The starting design was an antibody Fv modelled against a MoaD/ThiS family protein from Sphingobacterium.

Target sequence: MKIKVRAFGPLLDVMESEFFVEASDTKALVDVLIQQFPGMADRKIAVAVNGKITNTLVKLQDQDTVALLPPYSGG

Starting design: VH: EVQLVESGGGLVQPGGSLRLSCAASGFKFDGFNMHWVRQAPGKGLEWVSAINEDGSTTYYADSVKGRFTISRDNSKNTLYLQMNSLRAEDTAVYYCARGWGYEDLWILNFDVWGQGTLVTVSS VL: DIQMTQSPSSLSASVGDRVTITCQASQDIDDNLNWYQQKPGKAPKLLIYDADSLQTGVPSRFSGSGSGTDFTFTISSLQPEDIATYYCQQAEGLPATFGQGTKVEIK

Backbone model:
Amino acid sequence: MKIKVRAFGPLLDVMESEFFVEASDTKALVDVLIQQFPGMADRKIAVAVNGKITNTLVKLQDQDTVALLPPYSGG
Amino acid sequence: EVQLVESGGGLVQPGGSLRLSCAASGFKFDGFNMHWVRQAPGKGLEWVSAINEDGSTTYYADSVKGRFTISRDNSKNTLYLQMNSLRAEDTAVYYCARGWGYEDLWILNFDVWGQGTLVTVSS
Amino acid sequence: DIQMTQSPSSLSASVGDRVTITCQASQDIDDNLNWYQQKPGKAPKLLIYDADSLQTGVPSRFSGSGSGTDFTFTISSLQPEDIATYYCQQAEGLPATFGQGTKVEIK
């Protein structure tokens, strides 16, 4: 699955604003990102799939967009 | 290294004008919302103004609305504050601060600040 | 506008003491509460966001707790370099508003 990843806020200090990753689900995607960007291992990150924030494992499909959000409350 | 540096402060008479600049370096400036926060001598912090990533949305504290204009030039990595009709109560150190957002949300975690520039409004 | 009330306005403590500062919001802000440290002549530094989350690089002796309207900031063992003024800030919405500050000194 070819997934477009968009980084927001202070994550832009450690990664590109937009890039592609191969992953089958949100857990696999986060694992790949930690390997590519070691600075991520020390950060709390929220994930949104196609604009919807998720706290559970979500299966991904080709052309899905995943937003990486630094921690925040509210919203 | 992520850095913000303010400039343009000084002594000005009441009713005068002054333009502050905030030079950003070491980060993707156009990916962040930017803010001005001021601190009167011996006083606490007061938020002044905010601008989103592309400059299309601005906000102002009631105390400065109609007198101050926030703007940004992303090609120069620079934030501005045009201050008109200055009053004695505008005397403060002015900081620029970095925030961010997602869609319509403003995330007010100010994780990078400049060192400030002093504006003194006195006759 | 959301008003933030800090207590106390100042305190003196010995090195190694536990220091506690409180902050009360005029309305429910969930956990949208930040804590900043400001040393004399310097800009504020973000220590804690979302009431209890430690900013990267901040020593673990700093902590925060609370939700809704009542929040607490703690220094578990005060160090000489912790002399500063501390501010709470609601992050619920614009205009961002700050507490009046708490000046911490070593006695």
């Amino acid at each position: 699955m070819k997934i477009k990843v968009r980084a927001f806020g202070p994550l832009l200090d450690v990664m590109e604003s937009e890039f592609f990753v191969e992953a089958s689900d949100t857990k696999a995607l986060v694992d790949v990102l930690i390997q590519q960007f070691p600075g991520m291992a020390d950060r709390k990150i929220a994930v949104a799939v196609n604009g919807k924030i998720t706290n559970t494992l979500v299966k991904l499909q080709d052309q899905d967009t995943v937003a990486l959000l630094p921690p925040y409350s509210g919203g | 290294e992520v850095q913000l540096v303010e400039s343009g402060g000084g002594l000005v008479q009441p009713g005068g004008s002054l333009r502050l600049s905030c030079a950003a370096s070491g980060f993707k400036f156009d990916g962040f919302n930017m803010h001005w926060v001021r601190q009167a001598p011996g006083k606490g912090l007061e938020w002044v103004s905010a601008i989103n990533e592309d400059g299309s949305t601005t906000y102002y504290a009631d105390s400065v609305k109609g007198r101050f204009t926030i703007s940004r030039d992303n090609s120069k990595n620079t934030l501005y504050l045009q201050m008109n009709s200055l009053r004695a109560e505008d005397t403060a150190v002015y900081y620029c601060a970095r925030g961010w957002g997602y869609e319509d949300l403003w995330i007010l975690n100010f994780d990078v600040w400049g060192q400030g520039t002093l504006v003194t409004v006195s006759s | 506008d959301i008003q933030m009330t800090q207590s106390p306005s100042s305190l003196s403590a010995s090195v190694g003491d536990r220091v506690t500062i409180t902050c009360q919001a005029s309305q429910d802000i969930d956990d949208n509460l930040n804590w900043y440290q400001q040393k004399p002549g310097k800009a504020p530094k973000l220590l804690i966001y979302d009431a209890d989350s430690l900013q990267t690089g901040v020593p673990s002796r700093f902590s925060g707790s609370g939700s809704g309207t009542d929040f607490t900031f703690t220094i578990s063992s005060l160090q000489p370099e912790d002399i500063a003024t501390y501010y709470c800030q609601q992050a619920e919405g614009l205009p961002a508003t700050f507490g009046q500050g708490t000046k911490v000194e070593i006695k």

All structures and effects on binding were computed, not measured. Numbering runs sequentially along each chain, and antibody residues are labelled heavy or light.

CDR-H3 formed the centre of the interface. Heavy W100 lay against target F8, G9, P10, L69, P70 and Y72, heavy Y102 covered target F8, A67 and L69, and heavy I107 met target Y72. Heavy R98 made a salt bridge to target D13, which also had the like charge of heavy D111 nearby. In CDR-H1, heavy K28 and F32 both reached target L12, while the light chain met the target's tail at P71, Y72 and S73.

## Variant 1

Predicted affinity fell with heavy K28H + light D31Y. Heavy K28 had rested against target L12 and S17, while light D31 only grazed target S73. The variant could not be placed reliably, so its contacts were unknown. Histidine may have lacked the lysine's reach, or tyrosine may have crowded the target's tail.

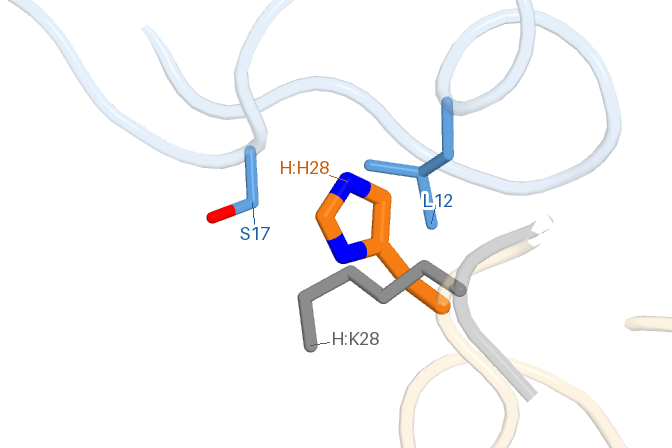
Heavy K28H beside target L12 and S17, with the old side chain in gray, the new one in orange and target residues in blue. Dashes in these pictures mark polar contacts in a single prediction; the text follows the consensus of the predictions, so the two can differ.

## Variant 2

Heavy K28Q + heavy R98H was computed to be strongly unfavorable, and no dependable pose emerged. Histidine is shorter than arginine and mostly neutral, so it probably could not maintain the salt bridge to target D13. Replacing the lysine beside target L12 may have added to the cost.

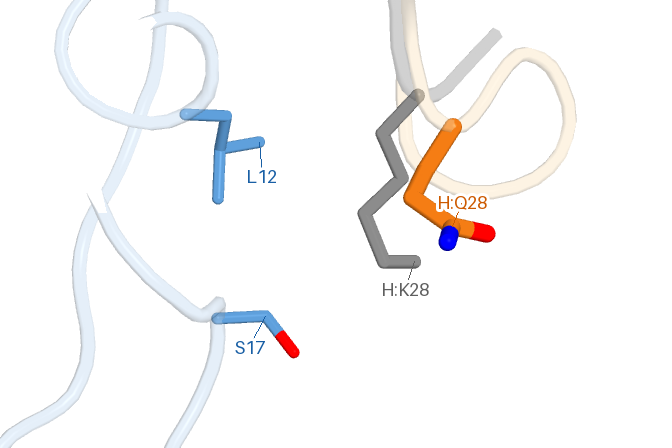
Heavy K28Q near target L12 and S17, with the variant laid onto the reference pose.

## Variant 3

With heavy R98W + light S53T, predicted binding was greatly reduced. Light S53 had made no lasting contact, whereas heavy R98 had paired with target D13. The new geometry was uncertain, but trading that positive charge for a bulky neutral ring was the likelier cause.

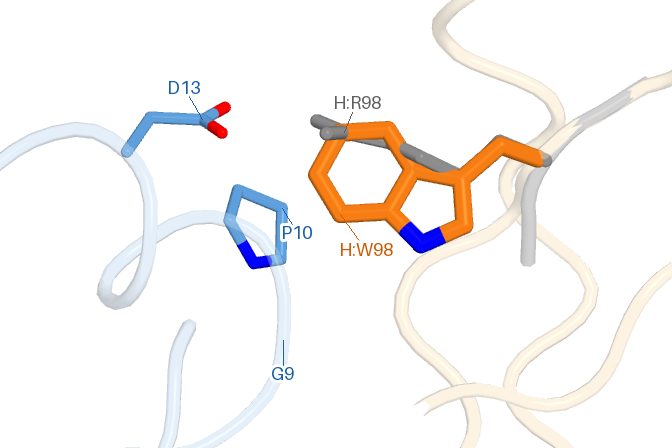
Heavy R98W near target G9, P10 and D13, with the variant superimposed on the reference pose.

## Variant 4

Predicted affinity rose with heavy E53K + heavy L105K, and this variant replaced the starting design as the reference. In CDR-H2, heavy 53 went from no stable contact to a glancing one with target F8. Heavy 105 moved from target G75 to Y72, whose ring can accommodate a lysine's long side chain. Some packing was lost at target S17, P71 and S73. The new contact or the added positive charge may have helped, but neither change was tested alone.

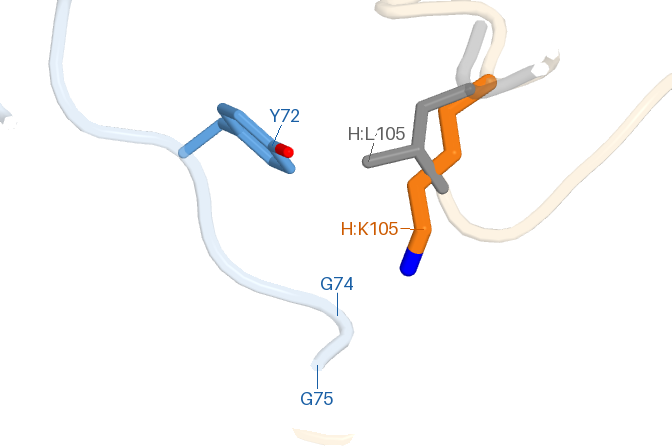
Heavy L105K with target Y72, G74 and G75.

## Variant 5

Heavy R98N + heavy G101E sharply reduced predicted binding relative to the new reference. No trustworthy pose was obtained. Asparagine could not supply the charge that had paired with target D13. Heavy G101 had only skimmed target F8, though adding a side chain there could also have constrained the loop.

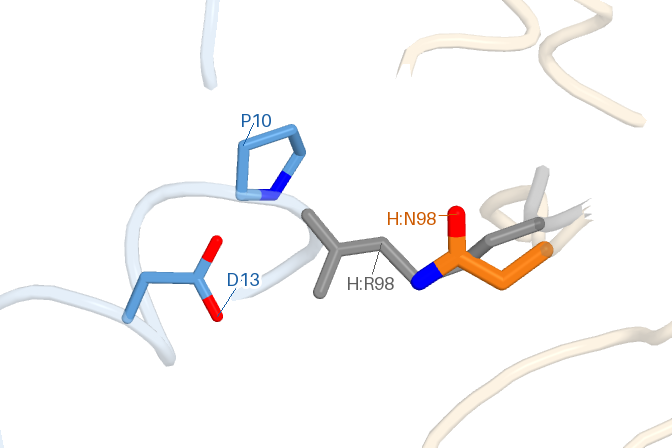
Heavy R98N near target P10 and D13, with the variant overlaid on the reference pose.

## Variant 6

For heavy W100M + heavy D111M, predicted affinity fell steeply. The tryptophan had spanned target F8 to P10 as well as L69 and P70, a surface that a thin, flexible methionine would probably cover poorly. Any relief from removing the negative charge near target D13 was outweighed, although the pose was too uncertain to show how.

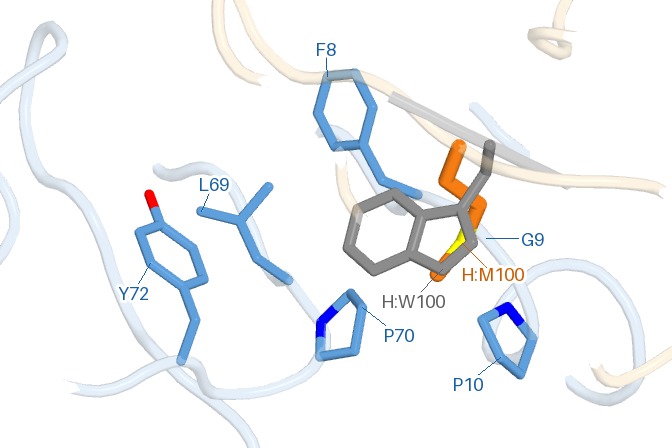
Heavy W100M among target F8, G9, P10, L69, P70 and Y72.

## Variant 7

The pair heavy R98N + heavy I107Y was computed to be highly unfavorable. It again removed the charged partner of target D13, and it enlarged the side chain that had fitted against target Y72. Without a reliable structure, the tyrosine's effect could not be judged, but every replacement of heavy R98 had accompanied a large loss.

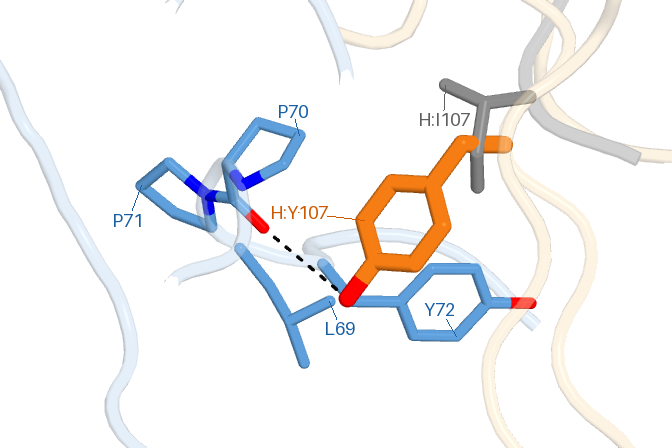
Heavy I107Y with target L69, P70, P71 and Y72.

## Variant 8

Predicted binding was essentially unchanged by heavy G101D + light S53W, and neither change was kept. Heavy D101 brushed target F8 as glycine had. Light W53 lay against target K44 and P71, where serine had scarcely reached K44, and light D31 gained packing with target S73. The extra contact brought no net benefit. Tolerance of an acid at heavy 101 suggested that heavy R98N had been the main problem in variant 5.

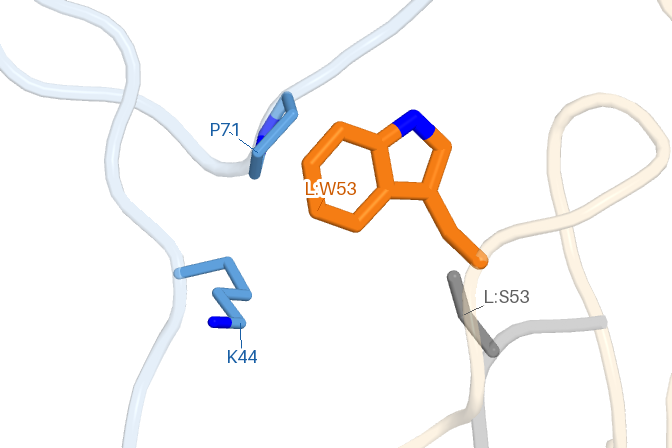
Light S53W beside target K44 and P71.

## Variant 9

Heavy I107T + light N32T produced a large fall in predicted affinity. Heavy 107 kept only a faint touch on target Y72 and its neighbours, and light N32's hydrogen bond to target S73 gave way to simple packing. Light D31 also lost its bond to that serine. These losses apparently outweighed a new hydrogen bond from heavy N109 to target S73 and contact between heavy Y102 and target A48.

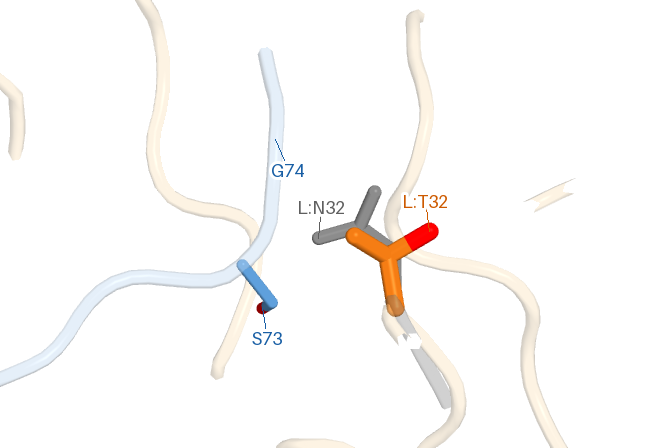
Light N32T beside target S73 and G74.

## Variant 10

Predicted binding was much reduced with heavy Y102G + heavy K105R, and the pose was unresolved. Glycine removed the ring that had covered target F8, A67 and L69 and may have loosened CDR-H3. That seemed a likelier cause than swapping one basic residue for another beside target Y72.

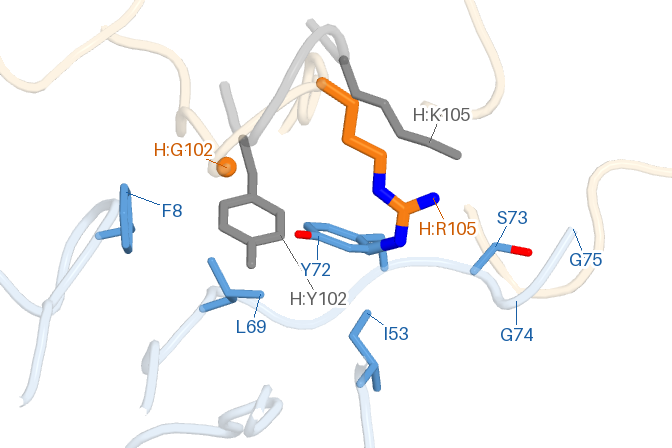
Heavy Y102G + heavy K105R with target F8, I53, L69 and Y72 to G75.

## Variant 11

Heavy K53P + heavy Y102I was computed to be very unfavorable. Isoleucine kept target L69 and reached Y72, but gave up F8 and A67, suggesting that hydrophobicity alone could not replace a broad ring. Proline lost the lysine's marginal contact with target F8, removed its charge and may have distorted CDR-H2.

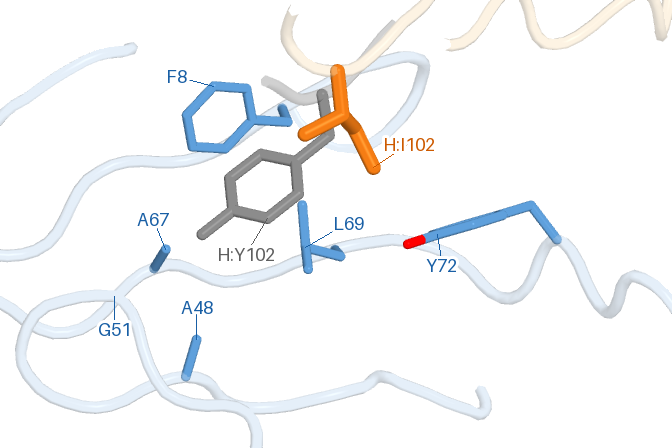
Heavy Y102I among target F8, A48, G51, A67, L69 and Y72.

## Variant 12

With heavy K28Q + heavy K105V, predicted affinity fell. Heavy 28 made only fleeting contacts around target L12 and S17 as either residue. The clearer difference was at heavy 105, where the short valine made no persistent contact, so lost packing against target Y72 was a plausible explanation.

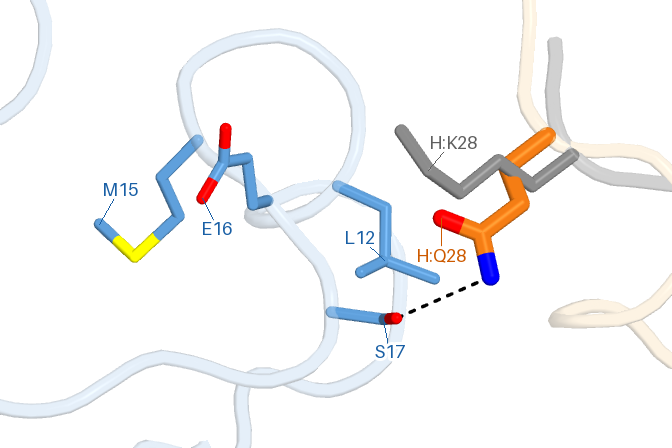
Heavy K28Q near target L12, M15, E16 and S17.

## Variant 13

Heavy F32Y + heavy K53E greatly reduced predicted binding. The contacts did not explain this well: tyrosine retained packing with target G9, P10 and L12 and added hydrogen bonds to the target's G9 backbone and D13. Burying its hydroxyl may have cost more than those bonds returned. Alternatively, restoring glutamate at heavy 53, which lost the faint touch on target F8, may have undone a benefit from variant 4.

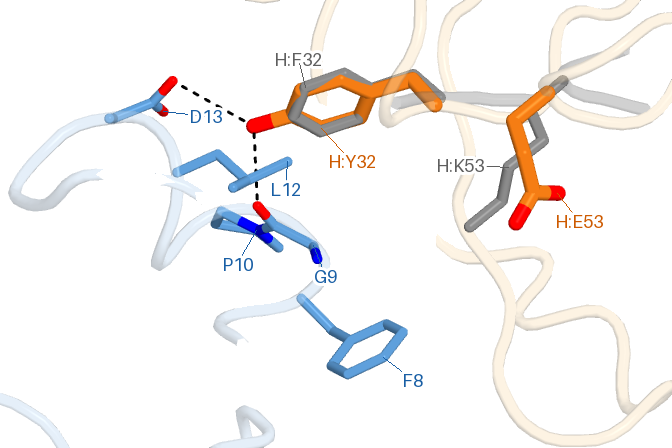
Heavy F32Y + heavy K53E with target F8, G9, P10, L12 and D13.

## Variant 14

Predicted affinity fell for heavy W100Y + heavy Y102W. Heavy Y100 gained a hydrogen bond to the backbone of target P71 but no longer covered F8 or L69. Heavy W102 kept those target residues and exchanged A67 for A48 and I53, while light S53 gained a hydrogen bond to target K44. Both changed positions remained aromatic, so ring size and placement appeared to matter.

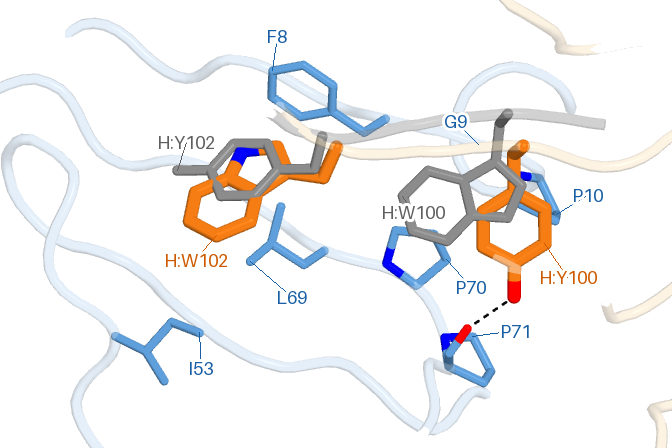
Heavy W100Y + heavy Y102W with target F8 to P10, I53 and L69 to P71.

## Variant 15

Predicted binding was improved by heavy G31L + light Q55E, which became the reference. In CDR-H1, leucine settled against target L12, which glycine had hardly reached; light 55 had no consistent contact before or after. Heavy Y102 gained target Y72 and light S53 hydrogen-bonded to target K44. Meanwhile, heavy F32 lost target P10, and light D31 and N32 lost their bonds to target S73. The hydrophobic leucine pairing was the simplest explanation, though an indirect effect of the glutamate remained possible.

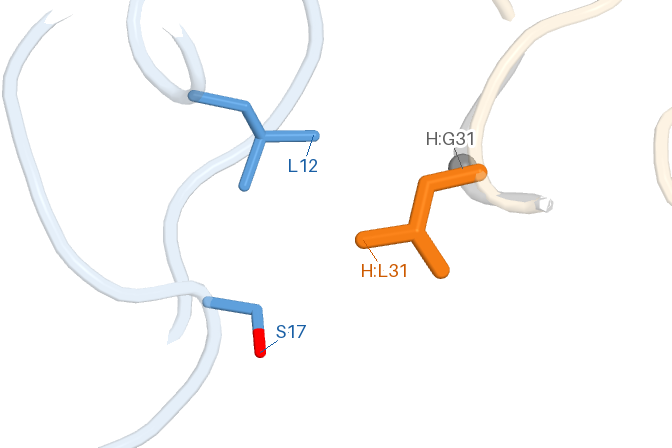
Heavy G31L beside target L12 and S17.

## Variant 16

Against that reference, heavy K28F + light T56E was computed to be strongly unfavorable. Heavy K28 had been hydrogen-bonded to the backbone of target L12, which phenylalanine's side chain cannot do. Light E56 grazed target D42 as well as R43, a mixed charge environment. Light D50 and S53 lost their hydrogen bonds to target S73 and K44, respectively. New bonds from light D31 to target S73 and light D50 to the target Y72 backbone apparently did not compensate.

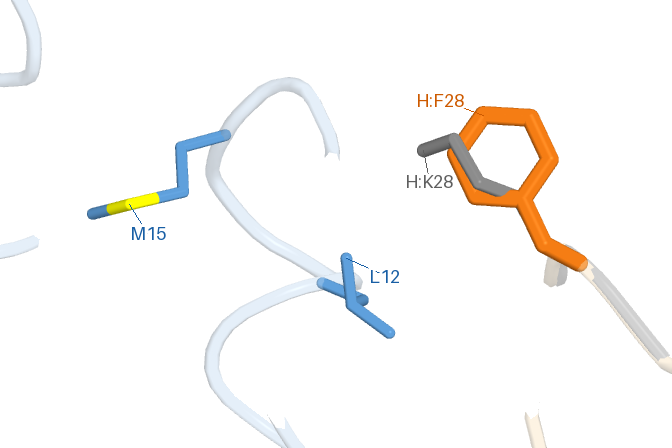
Heavy K28F near target L12 and M15.

## The best design and what the target favors

Variant 15 was the best overall, carrying heavy G31L + heavy E53K + heavy L105K + light Q55E. Its predicted binding was greatly improved over the start, with moderate confidence in the modelled interface.

Final design: VH: EVQLVESGGGLVQPGGSLRLSCAASGFKFDLFNMHWVRQAPGKGLEWVSAINKDGSTTYYADSVKGRFTISRDNSKNTLYLQMNSLRAEDTAVYYCARGWGYEDKWILNFDVWGQGTLVTVSS VL: DIQMTQSPSSLSASVGDRVTITCQASQDIDDNLNWYQQKPGKAPKLLIYDADSLETGVPSRFSGSGSGTDFTFTISSLQPEDIATYYCQQAEGLPATFGQGTKVEIK

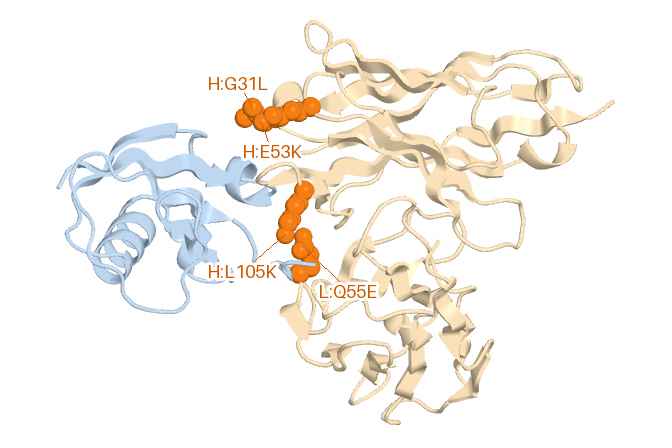
The final complex, with the target in pale blue, the antibody in pale orange and side chains that differ from the start as orange spheres.

Because the changes came in pairs, preferences at single positions remained inferences. The predictions most consistently favored arginine at heavy 98, opposite target D13, and broad rings over the target's F8 and L69 patch, specifically heavy W100 and Y102. Around that core, they favored hydrophobic heavy L31 and F32 against target L12, heavy K28 donating a hydrogen bond to its backbone, and heavy K105 and I107 against target Y72. Lysine was also preferred at heavy 53, despite little contact. In the best design, polar light D50 and S53 supplied hydrogen bonds to target S73 and K44.

The predictions argued against removing the charge at heavy 98, shrinking or swapping the central rings, replacing heavy K28, or shortening the side chains beside target Y72. Extra hydrogen bonds or peripheral packing did not reliably raise predicted affinity, and both gains came with the core side chains left in place.